Tuning a nanobody against an aphid odorant binding protein

The target was a pheromone/general odorant binding protein from the aphid Cinara cedri. The site was a mostly helical surface on which hydrophobic side chains lay among charged ones, and the binder was a nanobody of 113 residues. Every structure and every binding effect described here was predicted by computation, and none was measured.

Target sequence: MALWKLQVSVLWCGLALLCSSFVNGKYSAEDVDLFGNLCNATKEDMDVVKNYDVPSTETGKCFMKCLCEKSGMLDSYGKYSRTGTKEVLTKYWPETPVNIITKVNDACYMESLKISPTELGTCNYYYKVKKCLNTQYKRYGML

Starting nanobody: EVQLVESGGGVVQPGGSLRLSCVASRIDVSLSINAWYRQTPGNQRDWLATIFFGGDTAYADSVKGRFTVSRDNAKNTVYLQMNSLRPEDTALYYCRDMFSNYWGQGTLVTVSS

Structure prediction before any mutation:
């Protein structure tokens, strides 16, 4: 019966969903707490990140700056590094095809060039970078 | 794929020191974020120390001042220097590459009189 086959498929999908944290990324809720505490984020900012969004409070934007600075995504001037970010994305998403990584990286590199030079080094610059990346992650089903 | 191999565990008296090593393959530790954890029976893994891209470090309060994380890029190795060891430091110690989320197998540290 089709209902029995659907029930078995749901069980297998349930087992696959138990492995979804492996597919969705490299940081657990515990990792977000760790980095949030290290970066002086609030619980509210960390909860936004745990829900696969980018926090827009001032402390949340500065959380994004802290993450960018510690990850190798930035050049020596604190700007979005096209090469550095591609390497970070490749390591963070090792099962994502290289053409998808390239599309994500190139899109957000181009968006970063539109950010006013006066915002460089401010928390808002890194918020905009992370917002772009998060949008692309959702676009390609990486979250 | 990434492989992480811990070594340097053993039996040591209270107040003693050990240096744990985590040798990486198929990943460059200088271009990553590496962390040390430990686990006692019946408990979750506890985070101890992280060395970030660029070399900044962070420590859990329970080990700050006693443990030091470092890297030797030429040997592609991450270290945990553990000083002033206490019986409550008895655990299985793991290194982790936080970008790829690979873990080593662990090395046992026993602190007993």
């Amino acid at each position: 019966m089709a209902l029995w086959k659907l029930q078995v498929s749901v069980l297998w999908c349930g087992l696959a969903l138990l492995c979804s944290s492996f597919v969705n990324g490299k940081y657990s809720a515990e990792d977000v707490d760790l980095f949030g505490n290290l970066c002086n984020a609030t619980k509210e900012d960390m909860d936004v990140v745990k829900n696969y969004d980018v926090p827009s409070t001032e402390t949340g934007k500065c959380f994004m700056k802290c993450l960018c600075e510690k990850s190798g995504m930035l050049d020596s001037y604190g700007k979005y590094s096209r090469t550095g970010t591609k390497e970070v994305l490749t390591k963070y998403w090792p099962e994502t095809p290289v053409n998808i990584i390239t599309k994500v990286n190139d899109a957000c590199y181009m968006e970063s060039l539109k950010i006013s030079p006066t915002e460089l080094g401010t928390c808002n610059y890194y918020y905009k970078v992370k917002k772009c990346l998060n949008t692309q992650y959702k676009r390609y089903g990486m979250l | 794929e990434v492989q992480l191999v811990e070594s340097g565990g053993g039996v040591v008296q209270p107040g003693g020191s050990l240096r744990l090593s985590c040798v990486a393959s198929r990943i460059d530790v200088s271009l990553s974020i590496n962390a040390w954890y430990r686990q006692t029976p019946g408990n979750q893994r506890d985070w101890l120390a992280t060395i970030f891209f660029g070399g900044d470090t962070a420590y859990a309060d329970s080990v700050k001042g006693r443990f030091t994380v470092s890297r030797d890029n030429a040997k592609n190795t991450v270290y945990l220097q553990m000083n002033s060891l206490r019986p409550e430091d008895t655990a299985l110690y793991y290194c982790r590459d936080m970008f790829s989320n690979y873990w080593g197998q662990g090395t046992l540290v026993t602190v007993s009189s």

Residues are numbered sequentially along each chain, without an antibody numbering scheme. The target's helices supplied D31, L34, F35, L38, K70, S71, E87, V88, K91 and Y92 to the site, and a loop added G72.

In the starting model, the binder's CDR1 made a hydrogen bond from the backbone of L31 to the target's K91, while framework W47 rested on the target's L34. From CDR2, F52 lay against the target's F35 and K70, F53 against its S71 and G72, and A58 against its L38. From CDR3, R96 formed a salt bridge with the target's D31, M98 touched its F35, and F99 met its S71, V88 and K91. Each trial made one mutation in the best design so far and was judged against that design.

Trial 1. Carrying F99W in CDR3, the binder was predicted to attach less firmly. The phenylalanine had packed against the target's S71, V88 and K91, whereas the tryptophan left all of these and lay against the target's Y27 and Y92. The indole was probably too large for the original spot, and its new aromatic neighbors did not make up for the move. F99 stayed.

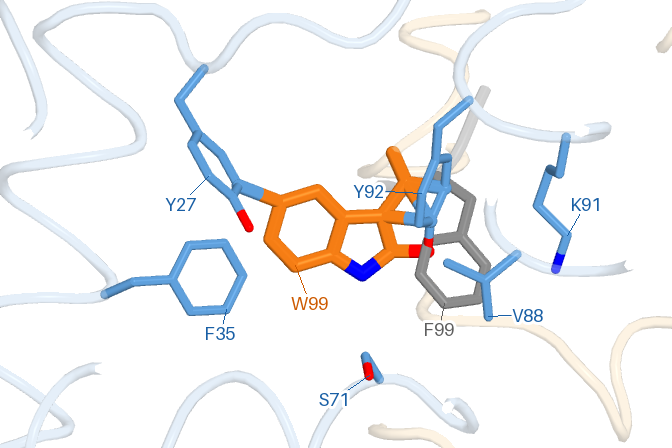
F99W with the target's Y27, F35, S71, V88, K91 and Y92, the old side chain in gray, the new one in orange and target residues in blue, as in all the close-ups. In every panel, a dashed line is a polar contact in that particular model; the text goes by what most predictions agree on, which may be fewer bonds.

Trial 2. Introduced into CDR3, R96K produced a loss in predicted binding. The arginine had paired with the target's D31, but the lysine variant could not be placed on the target with confidence. Lysine keeps the charge while giving up some reach and the broad guanidinium group, which may have mattered, although there were no reliable contacts to check this against. The arginine was retained.

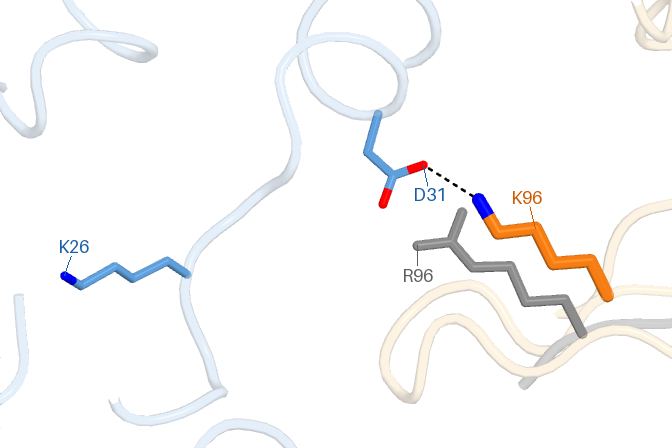
R96K with the target's K26 and D31.

Trial 3. The F52Y change in CDR2 seemed to hurt modelled binding badly. F52 had lain against the target's F35 and K70, and with tyrosine there no trustworthy binding arrangement emerged. The only addition was a hydroxyl, so I would suspect that the tip of the ring had little room or no good partner for a polar group. The starting design remained the best so far.

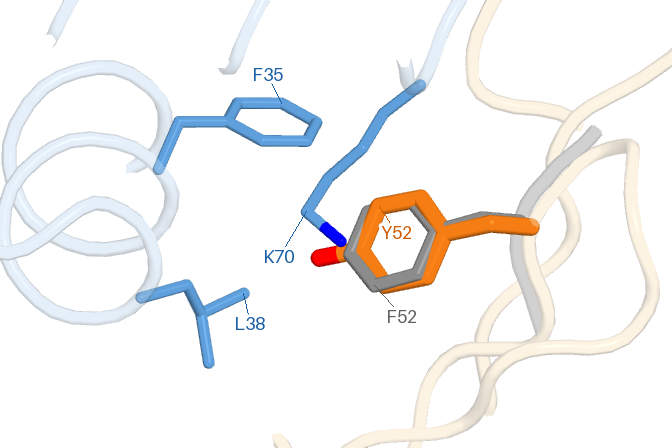
F52Y with the target's F35, L38 and K70, the variant overlaid on the earlier design's pose.

Trial 4. The computed effect of F53V, at the next position in CDR2, was favorable. Valine preserved the packing that phenylalanine had made on the target's S71 and G72, and its backbone now hydrogen-bonded to the backbone of the target's K70. Serine and glycine offer a large ring little to grip, and the smaller side chain plausibly let the main chains come together. V53 was carried forward.

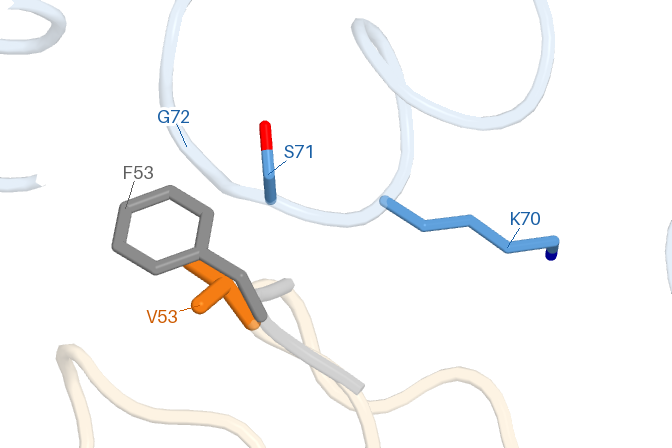
F53V with the target's K70, S71 and G72, the old binder overlaid on the new pose.

Trial 5. Grafting M98L onto the V53 design greatly loosened its predicted grip. This CDR3 methionine had rested on the target's F35, and the leucine variant had no well-defined position on the target. The two side chains are similarly hydrophobic, which points to shape: a flexible, unbranched methionine can settle against an aromatic ring where a forked leucine may not fit. M98 was kept.

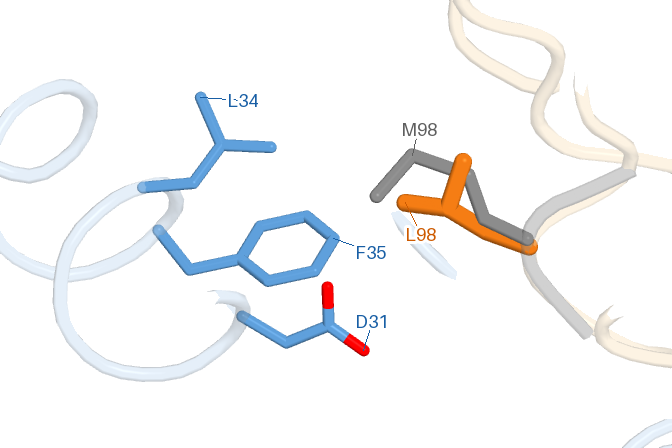
M98L with the target's D31, L34 and F35.

Trial 6. With F52Y, now in the V53 background, the binder was expected to attach less firmly. Here F52 had reached the target's L38 as well as its F35 and K70. The tyrosine kept F35 and K70 but lost L38, and its hydroxyl gained no hydrogen bond. The penalty was milder than in trial 3, but it again suggested that this largely nonpolar spot had no use for a hydroxyl. The mutation was dropped.

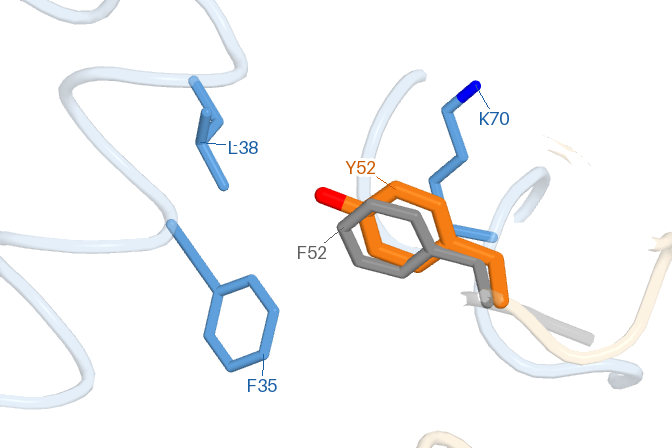
F52Y in the V53 background, with the target's F35, L38 and K70.

Trial 7. Introduced into the same design, F52L produced a large loss in computed binding. Where the ring had spanned the target's F35, L38 and K70, leucine left the complex too uncertain to interpret. Being hydrophobic was apparently not enough, and the length and flat face of the ring were probably needed too. F52 stayed.

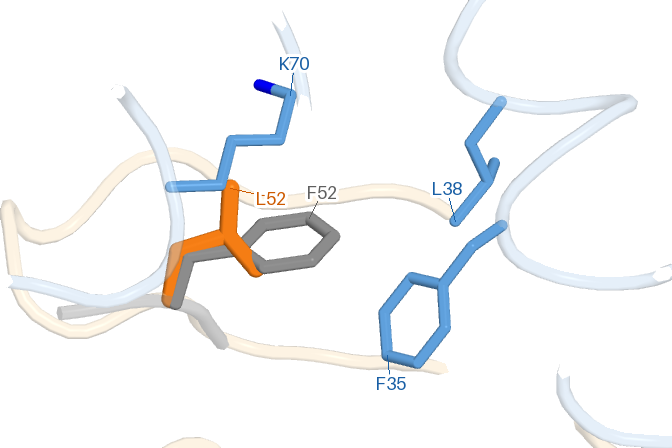
F52L with the target's F35, L38 and K70, the variant superimposed on the earlier design's pose.

Trial 8. The F99L change in CDR3 seemed to help predicted binding. In the best design so far, F99 had touched the target's S71, V88, K91 and Y92, and leucine kept all but S71. Meanwhile, in the binder's CDR1, I33 came against the target's S71 and I27 against its K91. Taken with the tryptophan result, this suggested that a compact hydrophobe suited the space and let CDR1 move in. L99 joined V53.

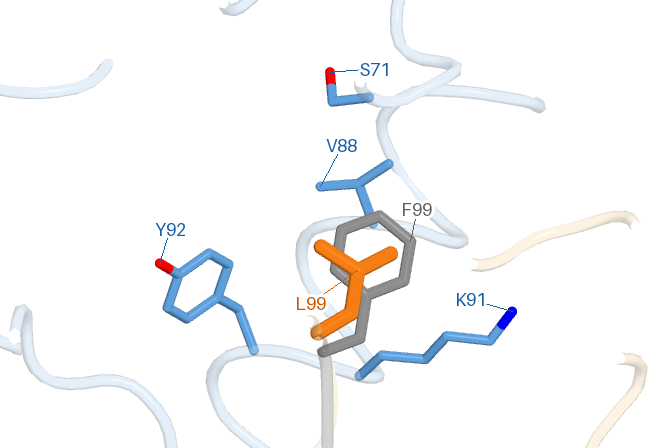
F99L with the target's S71, V88, K91 and Y92.

Trial 9. The modelled effect of L31T in CDR1 was favorable. Leucine had contributed only a backbone hydrogen bond to the target's K91. Threonine kept that bond, added hydrogen bonds to the target's E87 and K91, and packed against E87, while the backbone of the binder's D28 also picked up K91. A hydroxyl can both donate and accept, which likely suited it to this pair of opposite charges. T31 was carried forward with V53 and L99.

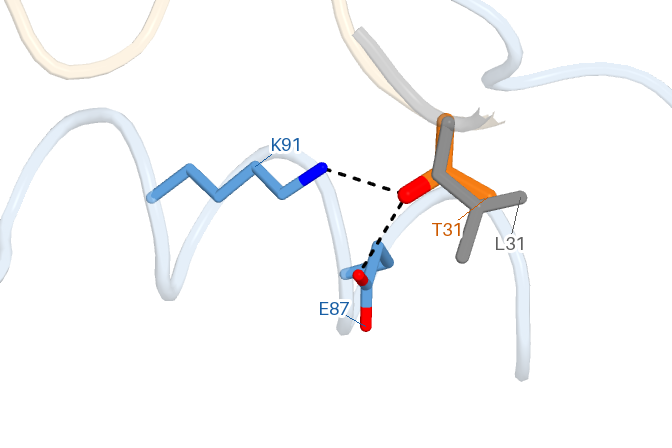
L31T with the target's E87 and K91.

Trial 10. Grafting F52I onto that design sharply loosened its predicted grip. The phenylalanine had been packing on the target's F35 and K70, and the isoleucine variant could not be positioned reliably. Like leucine, isoleucine is greasy but shorter and not flat, so the result strengthened the case for the ring. F52 was retained.

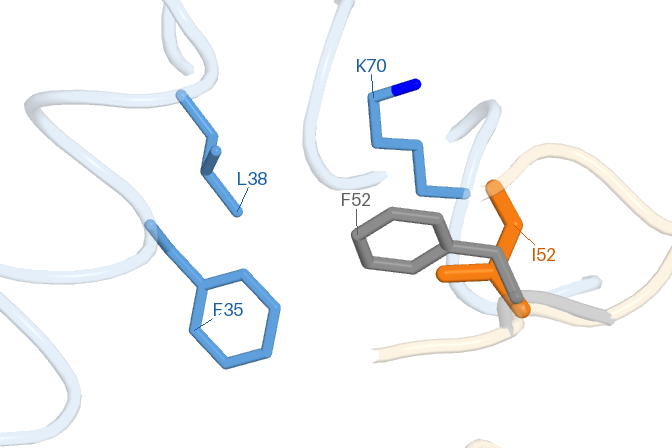
F52I with the target's F35, L38 and K70, the variant overlaid on the earlier design's pose.

Trial 11. Carrying S32W in CDR1, the binder was predicted to attach far less firmly. Serine and tryptophan both touched the target's K91, so the damage showed up around them. The binder's D28 lost its backbone hydrogen bond to K91, T31 lost its hydrogen bond to the target's E87, and L99 came away from the target's V88. The bulky indole probably pushed this part of the interface apart. S32 stayed.

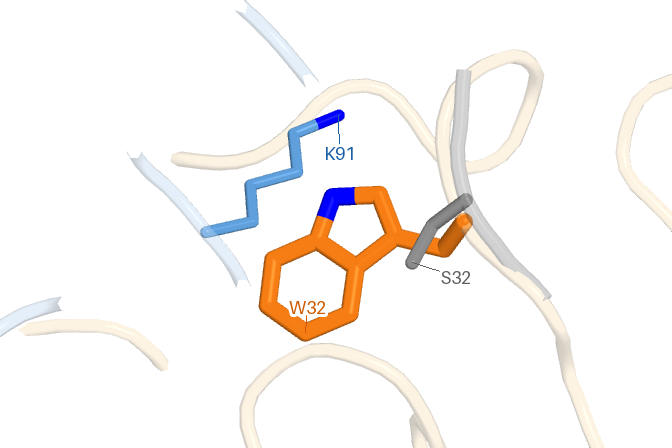
S32W with the target's K91.

Trial 12. Introduced into the design with T31, V53 and L99, R96K produced essentially no net change in computed binding. Lysine took over the salt bridge to the target's D31, although the binder's D28 lost its backbone bond to the target's K91 and T31 no longer packed on the target's E87. Set beside trial 2, this suggested that lysine could serve once the rest of the interface was better supported. With no gain, the arginine was kept.

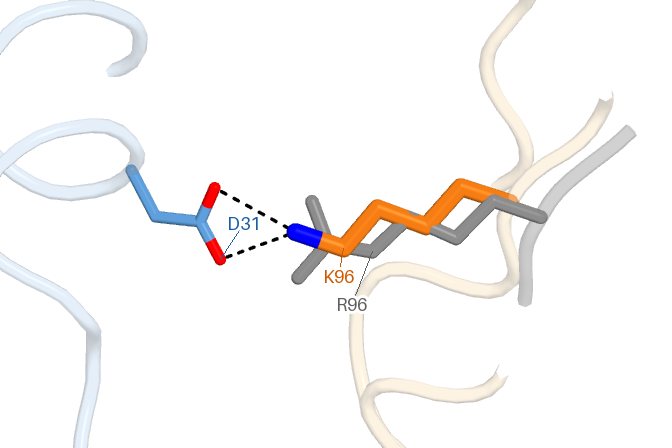
R96K in the T31, V53 and L99 background, with the target's D31.

Trial 13. The A58L change in CDR2 seemed to hurt predicted binding severely. Alanine and leucine each touched the target's L38. The binder's F52 also gained contact with L38, while its I33 lost the target's F35. That exchange hardly explains so large a penalty, though the extra bulk may have shifted the binder on this helix. A58 was retained.

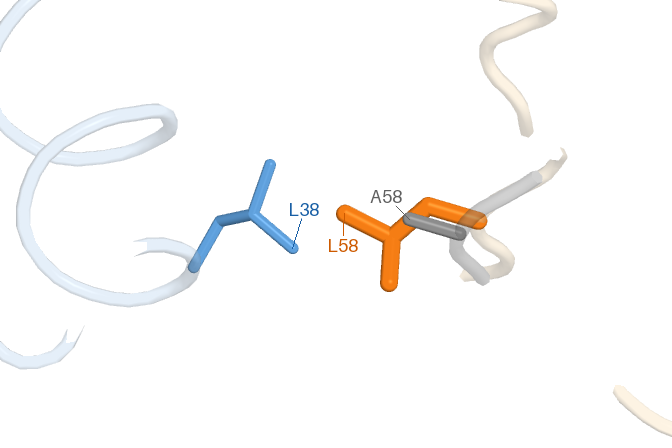
A58L with the target's L38.

Trial 14. The computed effect of F52G in CDR2 was strongly unfavorable. Glycine removed the whole side chain that had lain against the target's F35 and K70, and no dependable model of the complex resulted. The lost packing was the likely cause, perhaps compounded by a more flexible loop. The mutation was discarded.

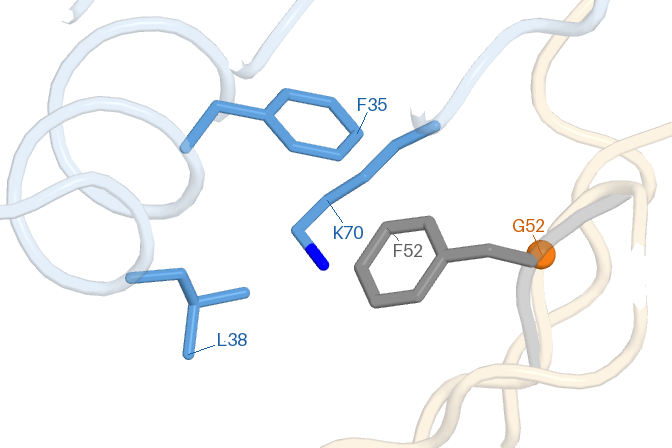
F52G with the target's F35, L38 and K70, the variant superimposed on the earlier design's pose.

Trial 15. Grafting R96E onto the best design so far greatly loosened its modelled grip. The CDR3 arginine had been bridging to the target's D31, and with glutamate it was unclear how the binder would sit at all. Reversing the charge presumably turned an attraction into repulsion between carboxylates. R96 stayed.

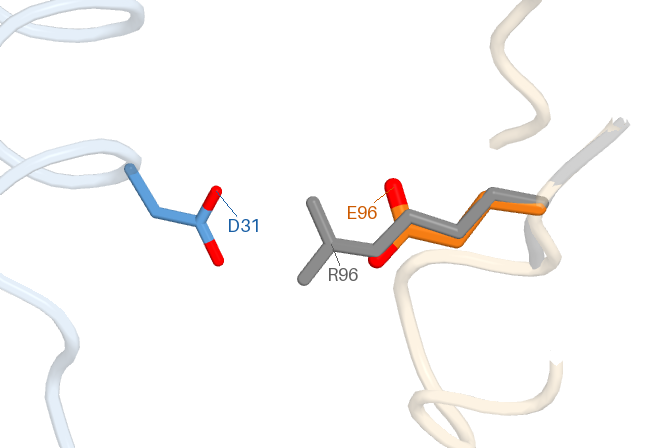
R96E with the target's D31, the variant overlaid on the earlier design's pose.

The best design overall was the one from trial 9, carrying L31T, F53V and F99L. It was predicted to bind far better than the start, and its interface was modelled with confidence. That model also showed a salt bridge from the binder's unmutated D56 to the target's K70.

Final nanobody: EVQLVESGGGVVQPGGSLRLSCVASRIDVSTSINAWYRQTPGNQRDWLATIFVGGDTAYADSVKGRFTVSRDNAKNTVYLQMNSLRPEDTALYYCRDMLSNYWGQGTLVTVSS

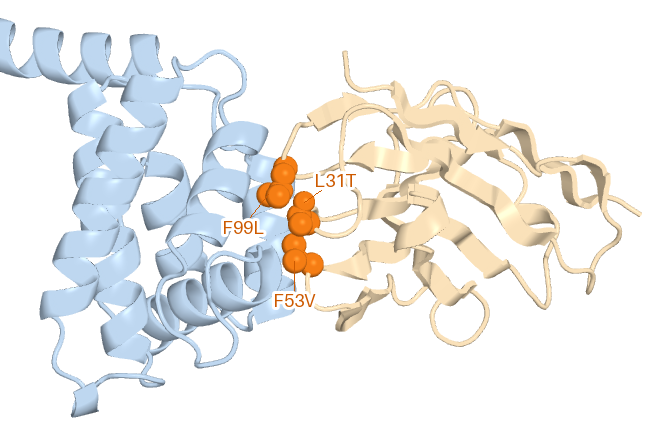
The final complex, with the target in pale blue, the binder in pale orange and the side chains that differ from the start as orange spheres.

Against this target, the predictions favor a hydrophobic core around its F35, with phenylalanine at binder position 52 and methionine at 98. Opposite the target's D31, they favor a positive charge at binder position 96, with arginine more dependable than lysine. Compact hydrophobes did best at binder positions 53 and 99: valine over the target's S71 and G72, and leucine against its V88 and K91. Facing the target's E87 and K91, the preference was for the small, hydrogen-bonding threonine at binder position 31. The binder's W47 and D56 also contacted the target but were never varied.

The predictions argue against tyrosine, aliphatic residues or glycine at binder position 52, leucine at 98 and a negative charge at 96. They also disfavor added bulk at 32, 58 and 99, where serine, alanine and leucine appeared to be as large as was needed.